# Designing a minibinder against a pineapple beta helix protein

The target was a right-handed beta helix domain-containing protein from Ananas comosus.

Target sequence: MQSYNKLYRNLTQPSFIHLPLLLSSFTMVAVEEYIEKLTVVVDGVEFLVEKSTFTYKQGTVKVVRPGEVRVDRFDNIQIKAKGYNISFHRCNNIYAEGGQKISVHRCSNAQIVQSSSIVVKRCNDVYVSGGGNVLLERCGVARVEGGRNLLIKRCSFVSVDFCGDVCIKRCDTARILRCGALRVHRCYSVDVWGCNNILVHRGKVNCMGNYCADQQQQQNEDECKEI

Starting minibinder: MKKFWEEWEKNFAKAIFLGKGKGSSPEDAPPFSSLEFAERFAKEYAKLKGYKVELKYNKKKKTLNIKLFKNGKELTDVTVKVLK

Computed backbone of the complex, before any changes:
Amino acid sequence: MQSYNKLYRNLTQPSFIHLPLLLSSFTMVAVEEYIEKLTVVVDGVEFLVEKSTFTYKQGTVKVVRPGEVRVDRFDNIQIKAKGYNISFHRCNNIYAEGGQKISVHRCSNAQIVQSSSIVVKRCNDVYVSGGGNVLLERCGVARVEGGRNLLIKRCSFVSVDFCGDVCIKRCDTARILRCGALRVHRCYSVDVWGCNNILVHRGKVNCMGNYCADQQQQQNEDECKEI
Amino acid sequence: MKKFWEEWEKNFAKAIFLGKGKGSSPEDAPPFSSLEFAERFAKEYAKLKGYKVELKYNKKKKTLNIKLFKNGKELTDVTVKVLK
């Protein structure tokens, strides 16, 4: 199998005069300068983003640096992140799948699936599935399932299921199900079912069975992190 | 699709009450600790979202039926178990 001819034919392009332009990029790692094509779905229509800036109506997708993308002001956008770090700002509805770091700020509805690191701030509704590290702050309703390490702060309504380590702080109402460890700090009302190691500092916690064994750890210690 | 986000709101509400939503039977959903908590949970969720809520408790089965309405239309109808 020989595809070498395809590579060599790219060398015969008429733009040889622009060779100094390639050298003026000041990066000898030409492979790392290529921006992989990013597929986005906007209002149900699929687009390929091949340039550093993509605009659709008032929304923009900007490549801030290699591997890092900023998304602003879309009504509806879906992105498969493919190893990218993507931040969403002031969008209405966003869906993100994959990626190393997904951050979401001031969006109405966020659905994030199978991303390694997730940060969501100031959103109305948040759904996270399969996150590695998840930080949610100042959201209205937060639902997380299948996450590994969760810190949820200052959210009004929290629902968590099948997560590893969970810390909730300053949340109003929470239902935490089938998690490995749970730390509760300054939450108004929390229902807990099927969790293992539970530590509570300030909060009304209703727990069945797994309210764990050791009542001496209910001494209202501030073990829940101040993150 | 435009229906993606319409169905998402319905599915999101259902998951809030039942826990793991997809592939799960309502009978497999974890119970609420008490009727008081379950009713408050439903009312506070509805208030936050601007929905109307109708609650019907079945004392014999120890289940709470929760119906949520958005703009007069039924958004979701779920039944949850309560322990107390």
């Amino acid at each position: 199998m020989q595809s070498y001819n395809k590579l060599y034919r790219n060398l015969t392009q008429p733009s040889f005069i622009h060779l100094p332009l390639l050298l003026s990029s000041f990066t000898m790692v030409a492979v790392e300068e290529y921006i992989e094509k990013l597929t986005v779905v906007v209002d149900g229509v699929e687009f390929l983003v091949e340039k550093s800036t993509f605009t659709y109506k008032q929304g923009t997708v900007k490549v801030v640096r290699p591997g890092e993308v900023r998304v602003d002001r879309f009504d509806n956008i879906q992105i498969k992140a493919k190893g990218y770090n993507i931040s969403f700002h002031r969008c209405n509805n966003i869906y993100a799948e994959g990626g190393q770091k997904i951050s979401v700020h001031r969006c109405s509805n966020a659905q994030i699936v199978q991303s390694s690191s997730i940060v969501v701030k100031r959103c109305n509704d948040v759904y996270v599935s399969g996150g590695g590290n998840v930080l949610l702050e100042r959201c209205g309703v937060a639902r997380v399932e299948g996450g590994r390490n969760l810190l949820i702060k200052r959210c009004s309504f929290v629902s968590v299921d099948f997560c590893g380590d969970v810390c909730i702080k300053r949340c109003d109402t929470a239902r935490i199900l089938r998690c490995g460890a749970l730390r509760v700090h300054r939450c108004y009302s929390v229902d807990v079912w099927g969790c293992n190691n539970i530590l509570v500092h300030r909060g009304k916690v209703n727990c069945m069975g797994n309210y764990c064994a050791d009542q001496q750890q209910q001494q209202n210690e501030d073990e829940c992190k101040e993150i | 699709m435009k229906k993606f986000w319409e169905e998402w709101e319905k599915n999101f509400a259902k998951a809030i009450f039942l826990g793991k939503g997809k592939g799960s039977s309502p009978e497999d959903a974890p119970p609420f600790s008490s009727l008081e908590f379950a009713e408050r949970f439903a009312k506070e969720y509805a208030k936050l979202k601007g929905y109307k809520v109708e609650l019907k408790y079945n004392k014999k089965k120890k289940t709470l039926n929760i119906k949520l309405f958005k703009n007069g239309k039924e958004l979701t109808d779920v039944t949850v178990k309560v322990l107390k």

All structures and binding effects described here were predicted by computation, and none is an experimental finding.

## The loop and the two helices

The first step replaced a residue in the binder's loop, F32Y. With it in place, the target was predicted to be engaged better than by the starting design. Both rings lay against the target's R175, an arginine whose flat, charged end suits an aromatic neighbour. The added hydroxyl showed no hydrogen bond to the target, so the contacts left the gain unexplained. This variant became the reference, the best design so far and the basis for the next step.

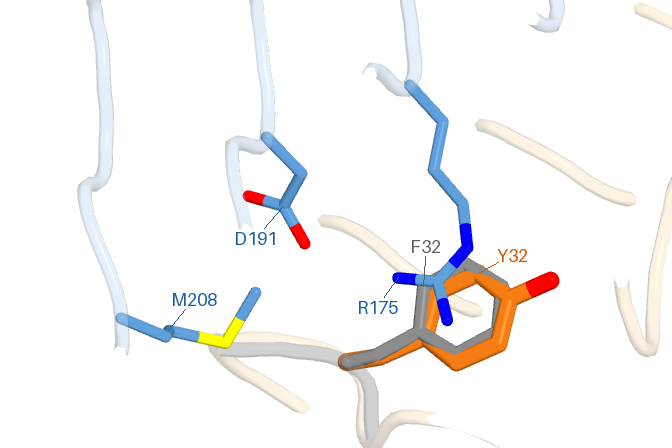
F32Y near the target's R175, D191 and M208, with the old side chain gray, the new one orange and target residues blue. Throughout, dashed lines are the polar contacts of just the one model drawn; the text goes by what most predictions agree on, which may be fewer bonds.

Following W5F, in the binder's first helix, the modelled complex was more stable. Tryptophan had rested on the target's N76, N93, I94 and Y95 and formed a hydrogen bond to N76. Phenylalanine gave up that bond but kept the same neighbours and added Q78, while the binder's M1 left the target's G44. The smaller ring may have settled more easily on these strands. W5F was carried forward.

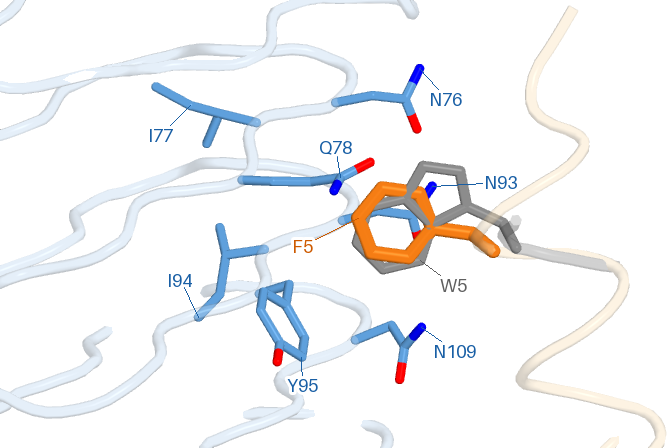
W5F beside the target's N76, Q78, N93, I94 and Y95.

Relative to the reference, E44V in the second helix seemed to leave predicted complex formation unaffected. Glutamate had touched the target's F157 while sitting close to the like-charged D172. Valine kept the F157 contact and removed the acid, but relieving that apparent repulsion brought no clear benefit. E44 stayed.

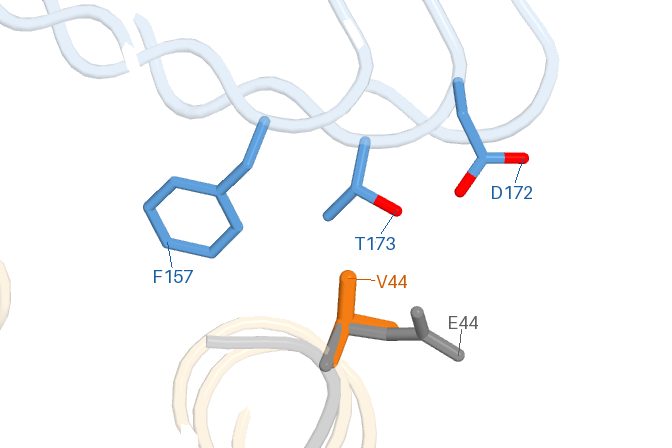
E44V near the target's F157, D172 and T173.

The next step combined F4Y in the first helix with F37Y in the second, and predicted engagement with the target faded. The binder's F4 had leaned on the target's Q78 and Y95, whereas tyrosine found no lasting partner, and the adjacent F5 lost contacts too. The binder's F37 had covered the target's T173, S189, V190 and D191. Tyrosine there kept only D191 of these and made a hydrogen bond to the backbone of A174. The hydroxyls may have displaced well-seated rings, although neither replacement was tested alone. Both were discarded.

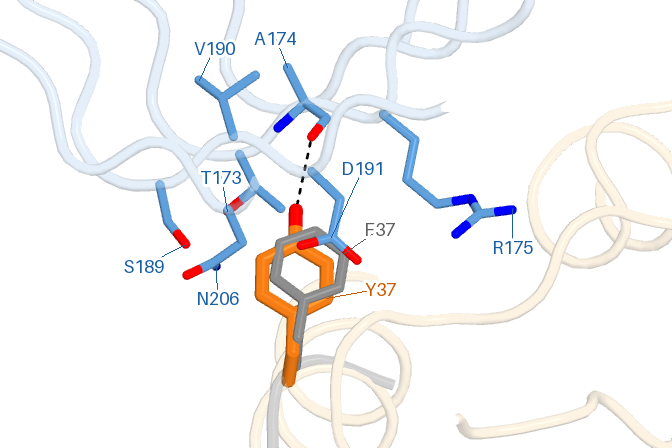
F37Y among the target's T173, A174, S189, V190 and D191.

Together, W8N in the first helix and E44K in the second boosted predicted affinity. Asparagine preserved the tryptophan's hydrogen bond to the target's Q111, though not its ring contacts with Q111 and Y127. Lysine stayed against the target's F157, reached S156, and formed a salt bridge with D172 where two acids had faced each other. Since valine had not helped at this position, gaining an attraction may have mattered more than removing a repulsion, but the credit could not be divided between the replacements. Both entered the reference.

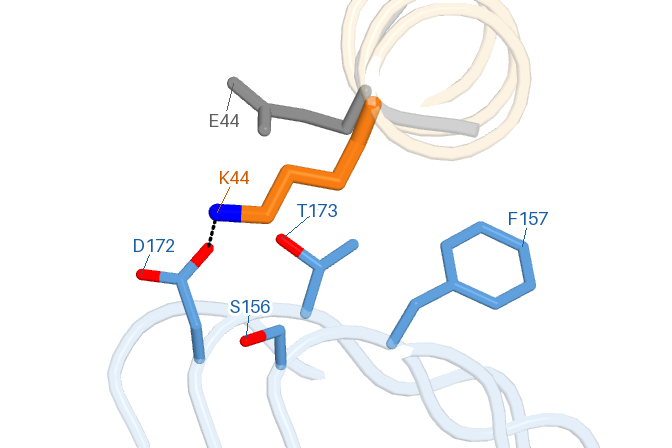
E44K beside the target's S156, F157 and D172.

## The ends of the helices, the loop and the tail

For K49S, toward the end of the second helix, computed binding was unaltered. Lysine had formed a salt bridge with the target's D125, made a hydrogen bond to Y127 and touched V141. Serine offered only a hydrogen bond to D125. The salt bridge therefore appeared dispensable, as surface charge pairs often are when water competes for them. The reference kept K49.

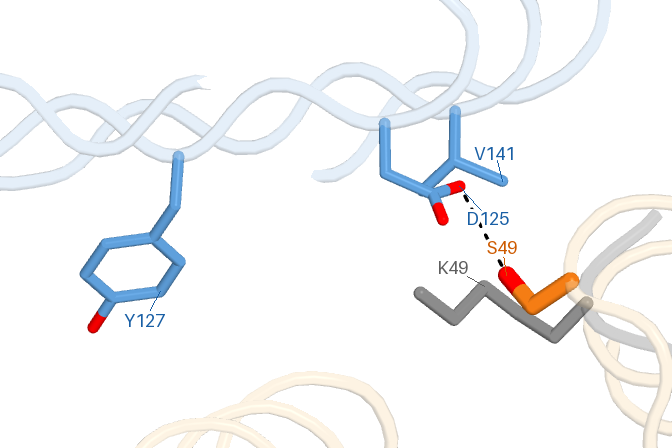
K49S near the target's D125, Y127 and V141.

With L83I in the binder's tail, the target was predicted to be engaged as well as by the reference. Leucine had rested against the target's M208, which isoleucine, branching closer to the backbone, only grazed. This hydrophobic contact probably contributed little, and the replacement was not kept.

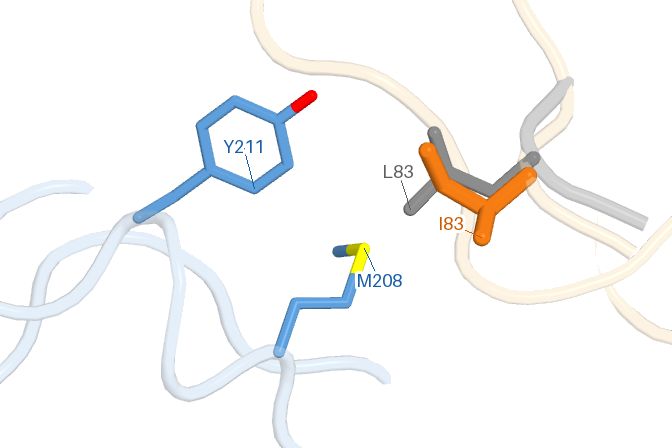
L83I near the target's M208 and Y211.

Following Y32F, which restored the original loop residue, the modelled complex was equally stable. Either ring lay against the target's R175, although some contacts elsewhere lapsed, including that between the binder's F37 and the same arginine. The earlier advantage of tyrosine thus did not reappear in this background, and its hydroxyl could not be called essential. Y32 remained.

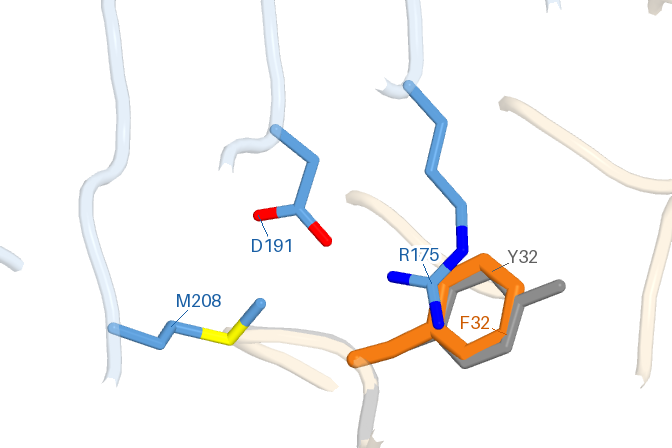
Y32F near the target's R175, D191 and M208.

Relative to the reference, F5W, a reversal in the first helix, seemed to leave predicted complex formation unchanged. Both rings touched the target's N76, Q78, N93, I94, Y95 and Q111. The patch apparently accepted either size now that the binder carried N8 and K44, a reminder that a replacement's benefit can depend on the surrounding sequence. F5 was retained.

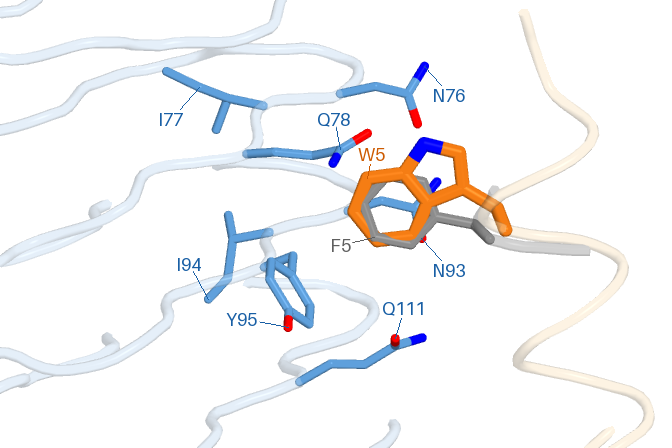
F5W against the target's N76, Q78, N93, I94, Y95 and Q111.

## The middle strands of the target

The next variant carried F41L and K44H, both in the second helix, and its predicted engagement with the target faded sharply. Leucine kept the phenylalanine's contact with the target's F157 but no longer reached R175. Histidine, shorter than lysine and mostly uncharged at neutral pH, lost F157 and the D172 salt bridge, touching only S156. Contacts along the first helix shifted as well. Altering neighbouring helical turns at once may have unsettled the binder's seating, though neither replacement could be blamed individually. Both were dropped.

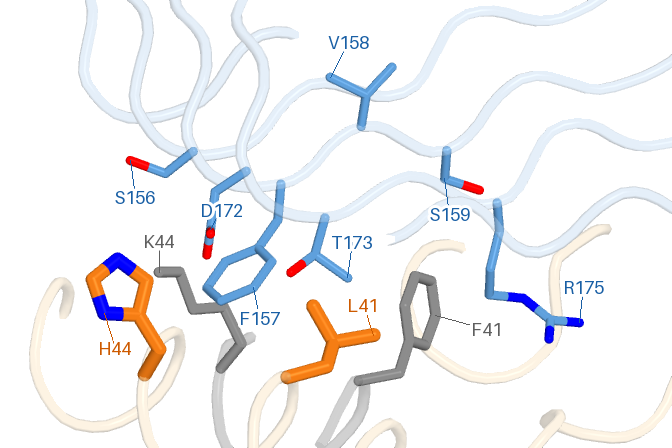
F41L and K44H near the target's S156, F157, D172 and R175.

The pair P31E, in the loop, and R40N, in the second helix, spared predicted affinity. Glutamate kept the proline's backbone hydrogen bond to the target's R175, a bond that needs no particular side chain, but lost the contact with W193. Arginine had formed a salt bridge with the target's D172, made a hydrogen bond to T173 and leaned on Y188, while asparagine held none of these. The contacts did not explain why such losses cost so little. The reference was unchanged.

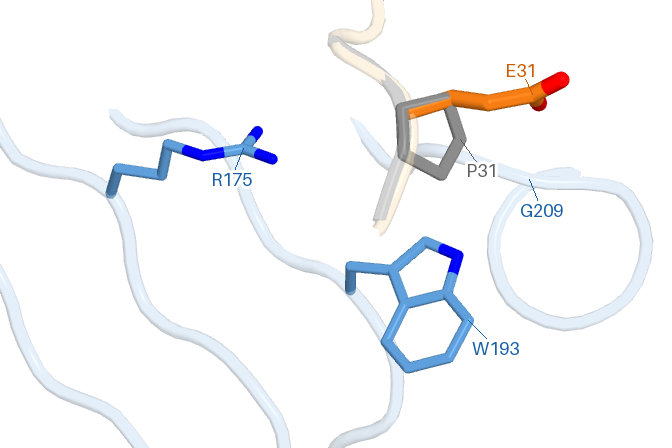
P31E near the target's R175 and W193.

For I16Y, in the first helix, computed binding was weaker. Isoleucine had fitted against the target's R143, F157 and S159. Tyrosine touched V141 and S159 and gained a backbone hydrogen bond with S159, but left R143 and F157. The binder's F41 also lost the target's F157, suggesting that the bulkier ring disturbed a cluster shared by both helices. I16 stayed.

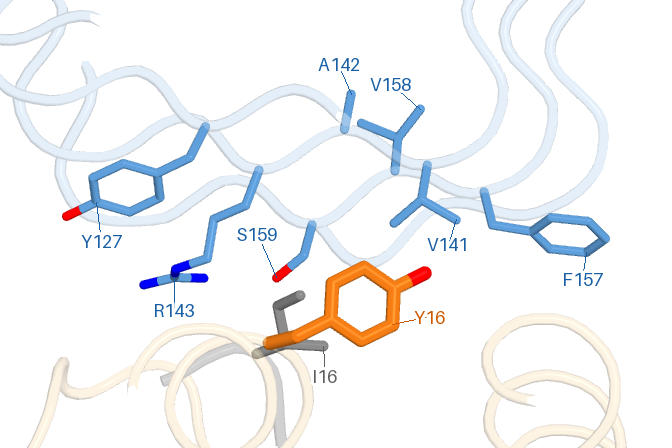
I16Y among the target's V141, R143, F157 and S159.

## Around the target's D125, D161 and R175

With K49G in the second helix, the target was predicted to be engaged as well as by the reference. Glycine, having no side chain, gave up the lysine's contacts with the target's D125, Y127 and V141. Together with the serine result, this suggested that position 49 supplied little of the binding. The replacement was not adopted.

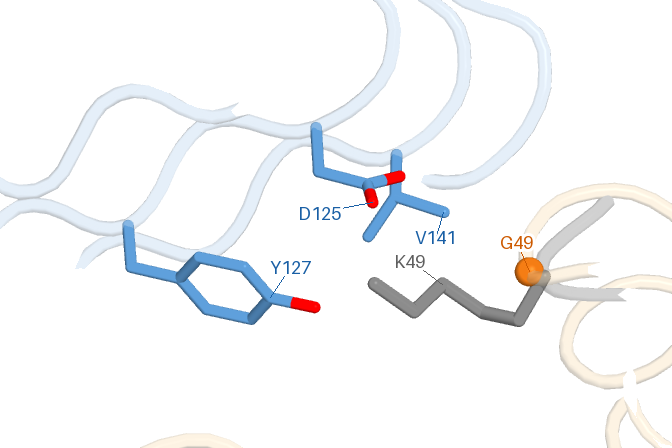
K49G near the target's D125, Y127 and V141.

Following Y32E in the loop and K49Q in the second helix, the modelled complex was far less stable. Glutamate replaced the ring against the target's R175 and formed a salt bridge with it, but also came close to the like-charged D191. The binder's S33 lost the target's N206, and F37 lost T173 and S189. Glutamine reduced the lysine's contacts to a hydrogen bond with the target's D125, much as serine had. Because position 49 had tolerated serine and glycine, Y32E was the likelier cause, although it was not tested alone. Neither was kept.

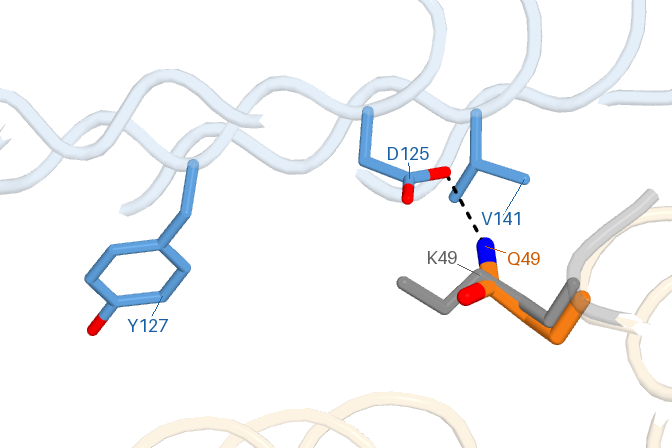
K49Q near the target's D125, Y127 and V141.

Relative to the reference, K20A in the loop seemed to have no effect on predicted complex formation. Alanine preserved the backbone hydrogen bond to the target's D161 and the contacts with E145 and F162, and also touched D161. Backbone placement probably mattered more here than the lysine's charge. K20 remained.

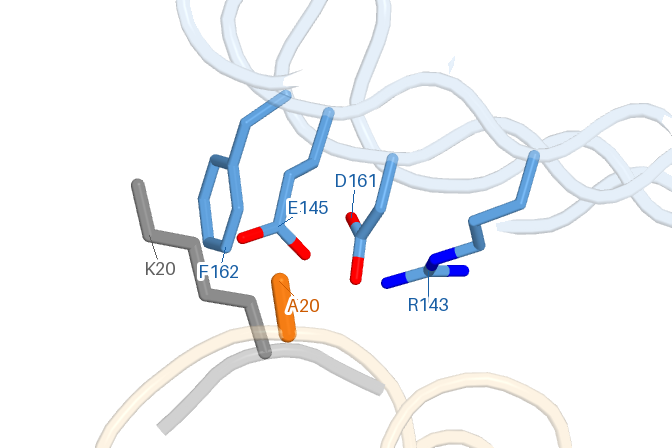
K20A beside the target's E145, D161 and F162.

In the F41D variant, altered in the second helix, predicted engagement with the target remained steady. Aspartate still touched the target's F157 but lacked the ring's contact with R175. The binder's F37 also lost R175, while its Y32 and the backbone of its F17 gained hydrogen bonds to that arginine, perhaps compensating. A ring at position 41 was apparently not required, which hinted that the earlier F41L and K44H loss involved the histidine or the combination. F41D was not carried forward.

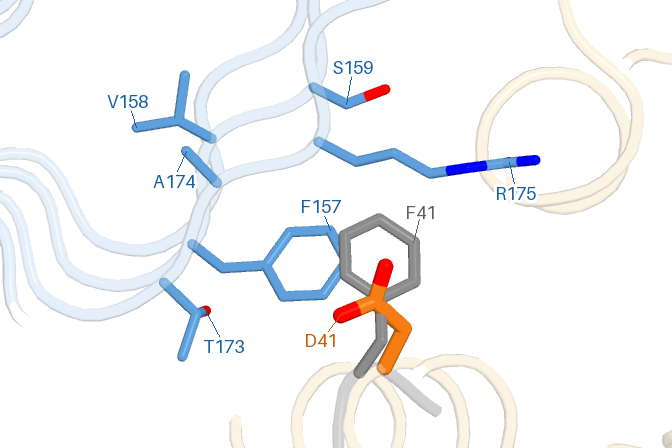
F41D near the target's F157, T173 and R175.

## The whole interface

The best design was the reference established in the fifth step, carrying W5F, W8N, F32Y and E44K. It was predicted to bind far better than the starting design, with a confidently modelled interface.

Final minibinder: MKKFFEENEKNFAKAIFLGKGKGSSPEDAPPYSSLEFAERFAKKYAKLKGYKVELKYNKKKKTLNIKLFKNGKELTDVTVKVLK

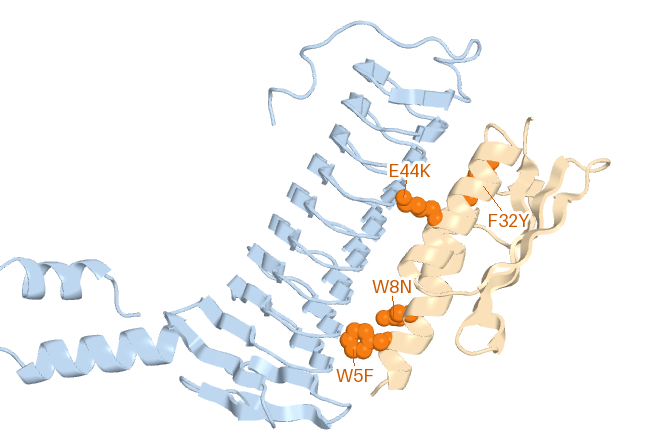
The final complex, with the target pale blue, the binder pale orange and side chains that differ from the start as orange spheres.

Along the first helix, the predictions favored phenylalanine at binder position 4 and either phenylalanine or tryptophan at 5, covering the target's Q78 and Y95 patch. They favored isoleucine over tyrosine at 16, against the target's R143 and F157. Asparagine at 8, bonded to the target's Q111, and lysine at 44, paired with its D172, were favored as a combination.

Around the target's R175 and D191, the predictions favored an aromatic ring at binder position 32 and phenylalanine at 37, with the loop backbone bonded to both target residues. Positions 20, 31, 40, 41, 49 and 83 each tolerated at least one replacement, even where contacts disappeared. The changes to avoid were tyrosine at 16, tyrosines at both 4 and 37, and above all F41L with K44H and Y32E with K49Q, the latter placing an acid beside the target's D191.